Editing a nanobody against a bacterial monooxygenase

The target, antibiotic biosynthesis monooxygenase from an Acidimicrobiia bacterium: MFAVITHVRLKPGRIDDVRERFRRTTPPLVAEQEDWVSVTFAANRRDDEVTIIARWKNADSYRAFAAGDAYKAAMAELSQYFGHPPTIDVNEILVELGSPSGS

The starting nanobody: QVQLVETGGGLVQAGGSLRLSCVASGGTSFIQSVGWFRQAPGKERDFVAGINFALDITYYQDSVKGRFTISRDNAKNTVYLQMNSLKPEDTAVYYCKAVLWDTRSERLLEYVWGRGTLVTVSS

In silico complex, binder last:
Amino acid sequence: MFAVITHVRLKPGRIDDVRERFRRTTPPLVAEQEDWVSVTFAANRRDDEVTIIARWKNADSYRAFAAGDAYKAAMAELSQYFGHPPTIDVNEILVELGSPSGS
Amino acid sequence: QVQLVETGGGLVQAGGSLRLSCVASGGTSFIQSVGWFRQAPGKERDFVAGINFALDITYYQDSVKGRFTISRDNAKNTVYLQMNSLKPEDTAVYYCKAVLWDTRSERLLEYVWGRGTLVTVSS
């Protein structure tokens, strides 16, 4: 299980614009991705900063997805809101704690 | 302590080409991504293109996709913006911006602007 962590500072006051576009466009974008598990869109509103944490079963599946035309088109549309170029890190999840399903 | 210097701006006719360079110096090993932005008179500073250093994933604004190419040369600490098929609406001051990890700051990520280089595209 891998965490793909994307960080970007947006233009001032644009978090909700990006949130709305992200919520609408992400489900169809990942619908055919068997290795995609989940995504969290988090914001620091004081600094106009967004952190996107996506969970993937396989890092190479993410790399193939991120090289695809659908991902590139979605990012090109969102780029109007960027205040800096995004950073992206792929991390192996070593510990994940929470409420167990079926415990 | 990272510094960025842009070069390669100038006057060019529509349909022409230019290559911008963003040369980084200082603690360059902490750079995570670099992007080009542009600001036309009376307009906001807008994202043009960016490159992520971890995965070499590139991003382009729709209006430049297919005409502009961002690339890097790690040996020279330089990021390039190759601009082809230039249009008068591409006229702007072009800035590079780096996002970096700063181990001396309370912040985990810092960013730095270059001073800019003017591109003028005449019809």
């Amino acid at each position: 299980m891998f965490a793909v962590i994307t960080h970007v500072r947006l233009k001032p006051g644009r978090i909700d614009d990006v949130r709305e576009r992200f919520r609408r466009t992400t489900p169809p974008l990942v619908a055919e991705q068997e290795d995609w598990v989940s995504v969290t869109f988090a914001a620091n509103r004081r600094d106009d900063e967004v952190t996107i944490i996506a969970r993937w079963k396989n890092a190479d599946s993410y790399r193939a997805f991120a090289a695809g035309d659908a991902y590139k088109a979605a990012m090109a549309e969102l780029s109007q809101y960027f205040g800096h170029p995004p950073t992206i890190d792929v991390n192996e999840i070593l510990v994940e704690l929470g409420s167990p399903s079926g415990s | 302590q990272v510094q960025l210097v842009e070069t390669g701006g100038g006057l060019v006719q529509a349909g022409g080409s230019l290559r911008l360079s963003c040369v980084a110096s200082g603690g360059t090993s902490f750079i995570q991504s670099v992007g080009w932005f542009r600001q036309a008179p009376g307009k906001e500073r807008d994202f043009v293109a960016g490159i992520n250093f971890a995965l070499d994933i590139t991003y382009y604004q729709d209006s430049v996709k297919g005409r502009f190419t961002i690339s890097r040369d790690n040996a020279k600490n330089t990021v390039y913006l190759q601009m082809n098929s230039l249009k008068p609406e591409d006229t702007a001051v072009y800035y590079c911006k780096a996002v970096l990890w700063d181990t001396r700051s309370e912040r985990l990520l810092e960013y730095v602007w270059g001073r800019g280089t003017l591109v003028t595209v005449s019809s």

The site centers on a target loop, Phe82 to Pro86, and the following strand, Thr87 to Val90. It is flanked by helical residues, including Tyr62, Tyr71 and Met75, and by the basic Arg9 and Lys11. The nanobody meets it with its three binding loops (CDR1, CDR2 and CDR3) and part of its framework. Numbering runs sequentially along each chain and follows no antibody scheme.

All structures and outcomes here are model predictions, untested by experiment. Each variant is built from and compared with the parent, meaning the best design so far.

1. Gly35→Met puts a long, flexible side chain in CDR1, where glycine only grazes the target's Pro85. The variant ranks far worse, and no reliable complex emerges. The likely reason is space: glycine has no side chain, and methionine may crowd the target loop or neighboring nanobody residues.

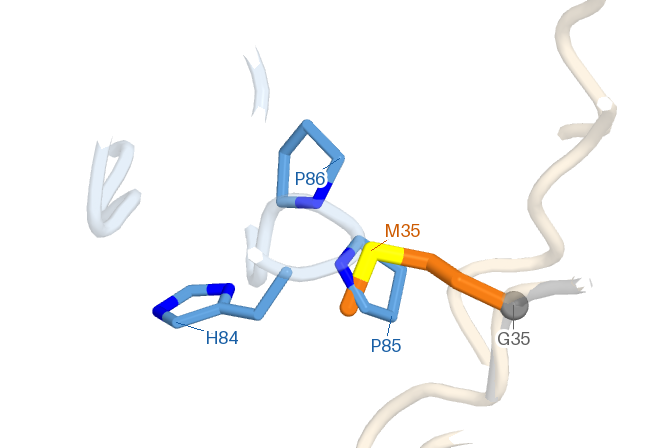
Gly35→Met overlaid on the parent's pose near target His84, Pro85 and Pro86, with the old residue gray, the new orange and the target blue. Here and below, any dashes link polar atoms that lie close in one sampled model; the text goes by what most predictions agree on, which may be fewer bonds.

2. Gly35→Ile places a shorter, branched side chain at the same spot beside target Pro85. The predicted loss is again large, with no dependable binding arrangement. Two differently shaped hydrophobic residues have now fared alike, suggesting that this position has little room to fill.

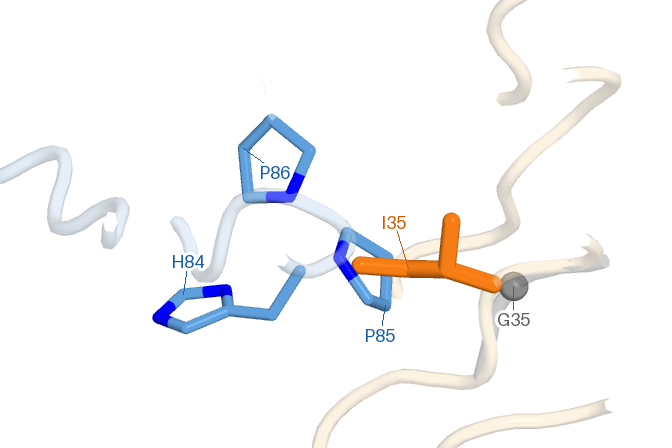
Gly35→Ile overlaid on the parent's pose, with target His84, Pro85 and Pro86.

3. Ser33→Val in CDR1 comes with Val99→Asn in CDR3. The serine hydrogen-bonds to the backbone of target Pro85 and Pro86, while the valine lies against target His84, Pro85 and Thr87. This variant is expected to be a much weaker binder, and its placement is uncertain. Valine has no hydroxyl for hydrogen bonding, and asparagine brings a polar group to a packed surface, so either edit could be responsible.

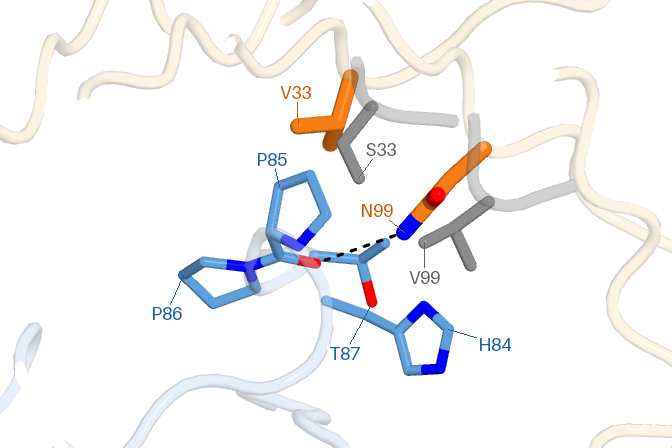
Ser33→Val and Val99→Asn beside target His84 through Thr87.

4. Gln32→Asn shortens a CDR1 residue resting on target Thr87, and Leu55→Ile reshapes a CDR2 residue touching target Ile88 and Val90. The variant ranks better and becomes the parent. Asn32 keeps the Thr87 contact and adds hydrogen bonds to the target's Ile88 backbone and Asp89. Ile55 still meets Ile88 but trades Val90 for Tyr62. Elsewhere, nanobody Ile57 gains target Tyr71, and nanobody Phe47 loses target Pro85. The shorter amide plausibly suits the strand's polar groups, though the edits cannot be credited separately.

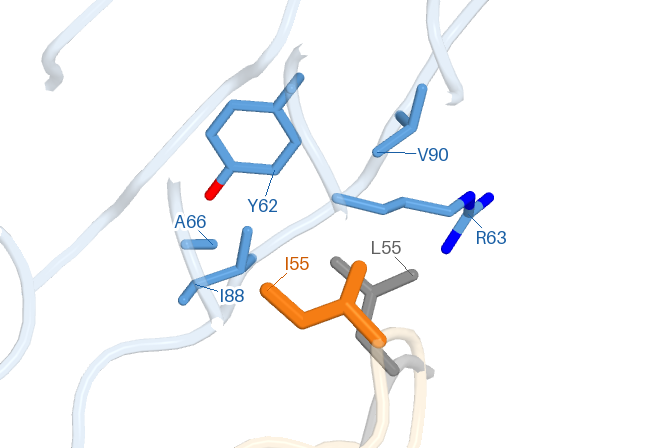
Leu55→Ile among target Tyr62, Arg63, Ala66, Ile88 and Val90.

5. Gly35→Leu, next to target Pro85, is paired with Leu109→Val, which trims a CDR3 contact with target His7. The pair scores far below the parent and yields no trustworthy complex. Crowding at position 35 would fit the methionine and isoleucine results, leaving the effect of Val109 unknown.

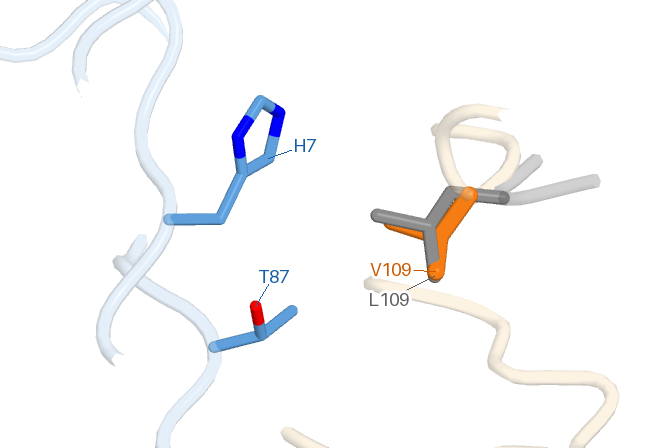
Leu109→Val overlaid on the parent's pose, with target His7 and Thr87.

6. Ile57→Phe enlarges a CDR2 residue that sits against target Ala66 and Tyr71. The edit is predicted to destabilize the complex. Phe57 keeps Tyr71, leaves Ala66 and reaches Lys72 and Met75, while nanobody Tyr59 picks up target Phe82. These added contacts do not explain the loss; perhaps the flat ring fits the helical surface less well than isoleucine.

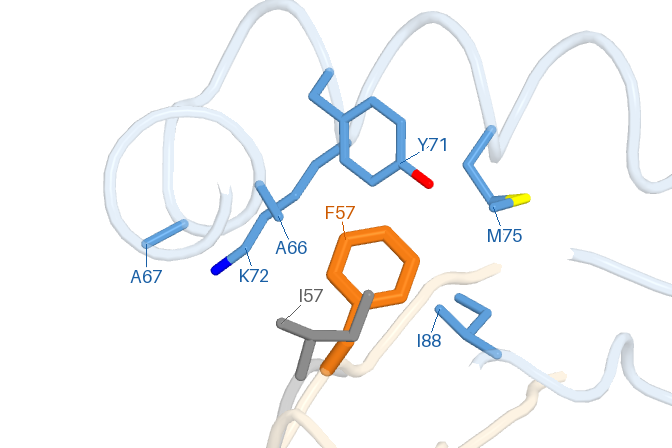
Ile57→Phe with target Ala66, Ala67, Tyr71, Lys72, Met75 and Ile88.

7. Ile57→Phe returns, this time with Tyr111→Arg in CDR3. In the parent, the isoleucine touches target Ala66 and Tyr71, and the tyrosine leans on target His84. The result is a large predicted loss, with no credible docking. Phe57 was already unfavorable alone, so the steeper drop may reflect the arginine or the particular combination.

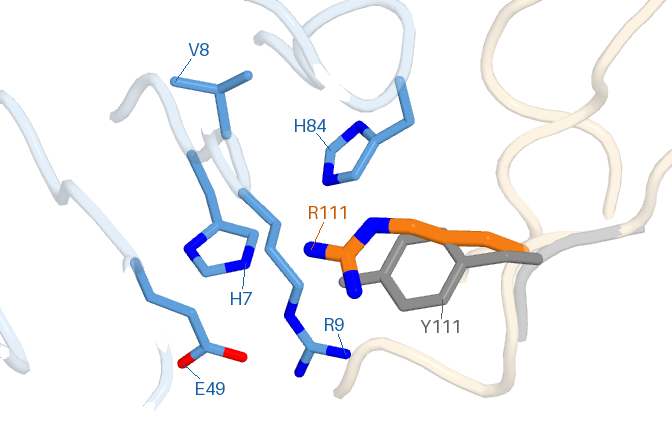
Tyr111→Arg overlaid on the parent's pose, with target His7, Val8, Arg9, Glu49 and His84.

8. Tyr59→Leu and Tyr111→Met exchange two aromatic rings for aliphatic chains. Tyr59, in CDR2, contacts target Met75 and Pro86, and Tyr111 contacts target His84. The variant ranks far worse, and its position on the target is unresolved. Tyrosine's broad face suits packing against proline and methionine, which leucine may not reproduce, but the two edits remain confounded.

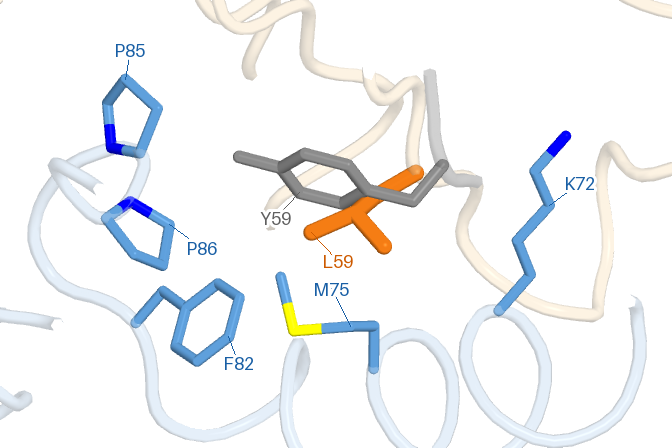
Tyr59→Leu overlaid on the parent's pose, with target Lys72, Met75, Phe82, Pro85 and Pro86.

9. Ser33→Arg replaces the small residue bonded to the target's Pro85 and Pro86 backbone, while Thr58→Tyr enlarges a CDR2 residue that only brushes target Lys72. A much weaker binder is expected, and no convincing complex forms in the model. Arginine can donate hydrogen bonds, but it is probably too long to make serine's close approach. The tyrosine may also contribute.

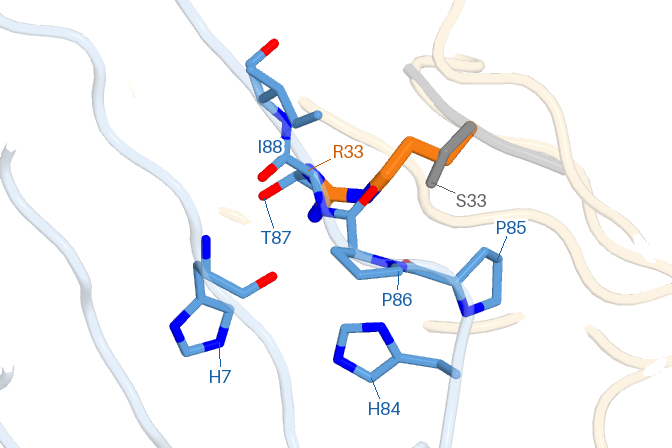
Ser33→Arg overlaid on the parent's pose, with target His7 and His84 through Ile88.

10. Tyr59→Gly, on its own, removes the side chain spanning target Met75 and Pro86. It scores far below the parent, without a reliable binding geometry. This isolates the position: the ring probably supplies important packing between helix and loop, although glycine could also loosen the nanobody's own backbone.

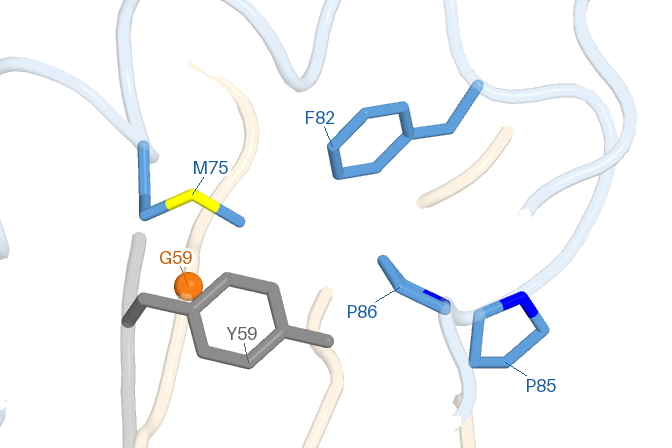
Tyr59→Gly with target Met75, Phe82, Pro85 and Pro86.

11. Ile55→Leu restores the original residue at a position now touching target Tyr62 and Ile88, and Ile57→Arg puts a charge where isoleucine meets target Ala66 and Tyr71. The predicted loss is large, and the docking is uncertain. Leucine was compatible with the starting complex, so suspicion falls mainly on arginine, a bulky, charged group on a largely nonpolar patch. Neither edit is tested alone.

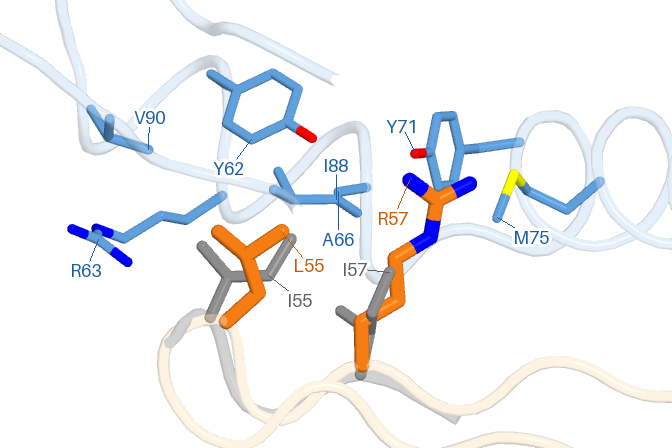
Ile55→Leu and Ile57→Arg overlaid on the parent's pose, near target Tyr62, Ala66, Tyr71 and Ile88.

12. Ser33→Leu and Tyr59→Phe each remove a hydroxyl. The serine bonds to the backbone of the target's two prolines, and the tyrosine rests on target Met75 and Pro86. Together they are predicted to destabilize the complex severely, leaving no well-defined arrangement. Phenylalanine preserves the ring, so leucine seems the likelier cause, though a role for the tyrosine hydroxyl cannot be excluded.

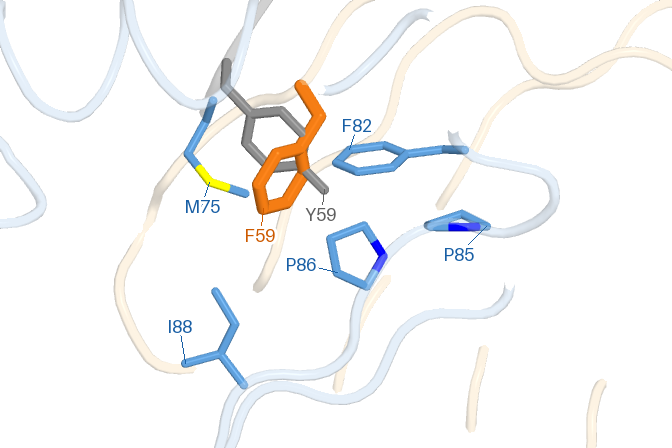
Tyr59→Phe with target Met75, Phe82, Pro85, Pro86 and Ile88.

13. Asn32→Arg and Ser33→Phe enlarge adjacent CDR1 residues that hydrogen-bond along the target, the asparagine to Ile88 and Asp89 and the serine to Pro85 and Pro86. The variant ranks far worse and cannot be placed with confidence. Arginine might in principle pair with Asp89, but two large side chains probably keep CDR1 from approaching the target backbone.

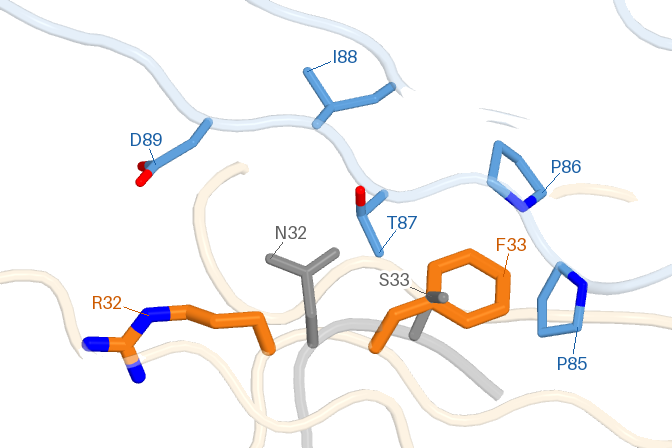
Asn32→Arg and Ser33→Phe along target Pro85 through Asp89.

14. Trp101→Thr shrinks a CDR3 residue with no consistent target contact, and Tyr111→Arg again replaces the ring on target His84. This is a predicted gain, and the variant becomes the parent. Thr101 now touches target Thr87. Arg111 still packs against His84, hydrogen-bonds to it and to target His7, and forms a salt bridge with target Glu49. These interactions may offset its closeness to the like-charged target Arg9. Arginine is evidently acceptable here, unlike in the combination of variant 7, but the gain could come from either edit.

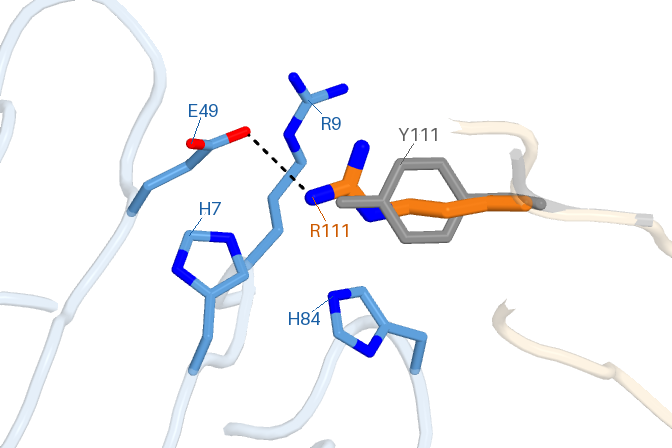
Tyr111→Arg with target His7, Arg9, Glu49 and His84.

15. Asn32→Thr and Ser33→Asn keep both CDR1 positions polar while changing the residues bonded to target Ile88 and Asp89, and to Pro85 and Pro86, respectively. The variant scores far below its parent, with no dependable complex. Polarity alone seems insufficient: hydrogen bonds need the right distance and angle, and either replacement could upset them.

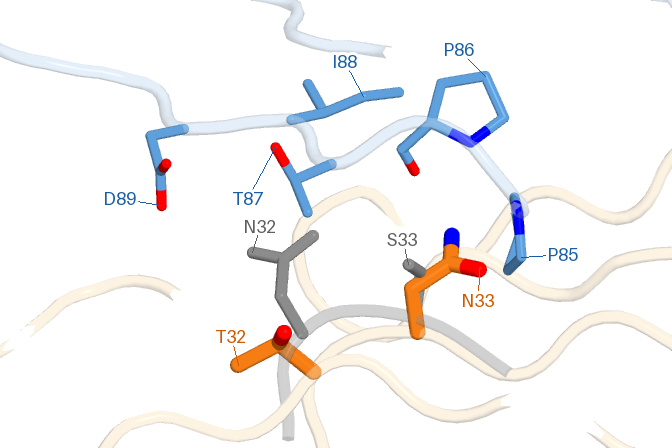
Asn32→Thr and Ser33→Asn overlaid on the parent's pose, along target Pro85 through Asp89.

16. Val99→Gly deletes the CDR3 side chain lying against target His84, Pro85 and Thr87. The variant is expected to be a stronger binder and is kept. Gly99 makes only glancing contact with Pro85 and Thr87. Nanobody Ser33 loses its hydrogen bond and packing with target Pro85, and Tyr59 loses target Pro86, but nanobody Glu110 gains packing and a salt bridge with target Arg9. Extra room or flexibility may let CDR3 settle into that charge pair.

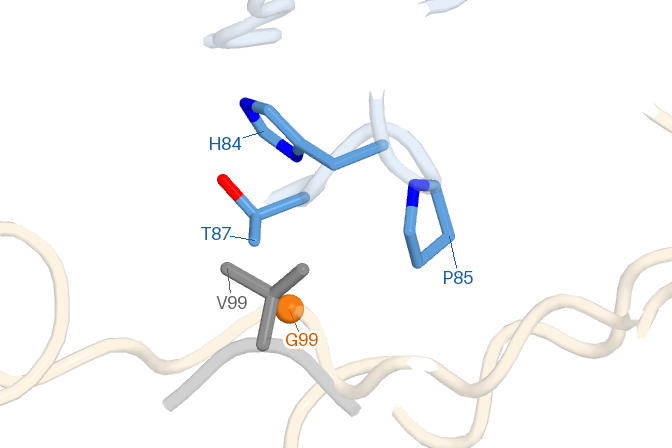
Val99→Gly beside target His84, Pro85 and Thr87.

Variant 16 is the best design overall. It carries Gln32→Asn, Leu55→Ile, Val99→Gly, Trp101→Thr and Tyr111→Arg, ranks far better than the start, and has a confidently predicted interface. Thr101 and Arg111 are not among its main contacts, so their interactions in variant 14 may not persist.

The final sequence: QVQLVETGGGLVQAGGSLRLSCVASGGTSFINSVGWFRQAPGKERDFVAGINFAIDITYYQDSVKGRFTISRDNAKNTVYLQMNSLKPEDTAVYYCKAGLTDTRSERLLERVWGRGTLVTVSS

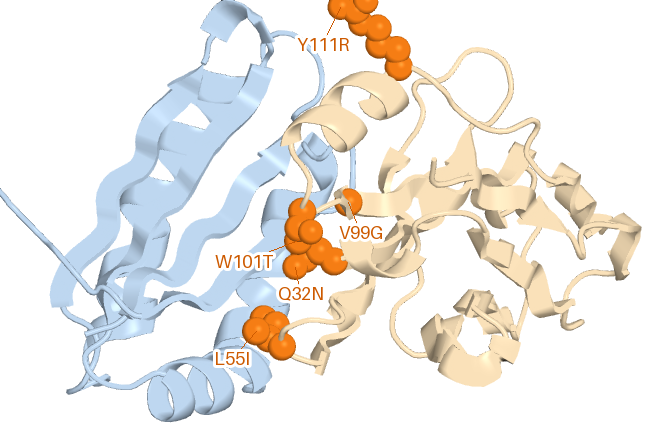
The whole final complex, with the target pale blue, the nanobody pale orange and the side chains that differ from the start as orange spheres.

For this target, the predictions favor short polar side chains along the loop and strand: nanobody Asn32 bonding to target Ile88 and Asp89, and Ser33 to the Pro86 backbone. They favor glycine at nanobody positions 35 and 99, close to target Pro85, with Phe37 and Lys97 packing on that loop and Phe47 on target Ser79 and Phe82.

Toward the helices, the preferred design has branched hydrophobic residues and a ring: Ile55 on target Tyr62 and Ile88, Ile57 on Tyr71, and Tyr59 on Met75. Acidic residues meet the target's basic edge, with Glu110 pairing with Arg9, and framework Glu44 and Asp46 with Lys11, although these three were never edited.

The predictions argue against bulk at position 35, phenylalanine at 57 and removal of the side chain at 59. Arginine at 57 and replacements for Ser33 also look unfavorable, with the caveat that each was tried only alongside another edit.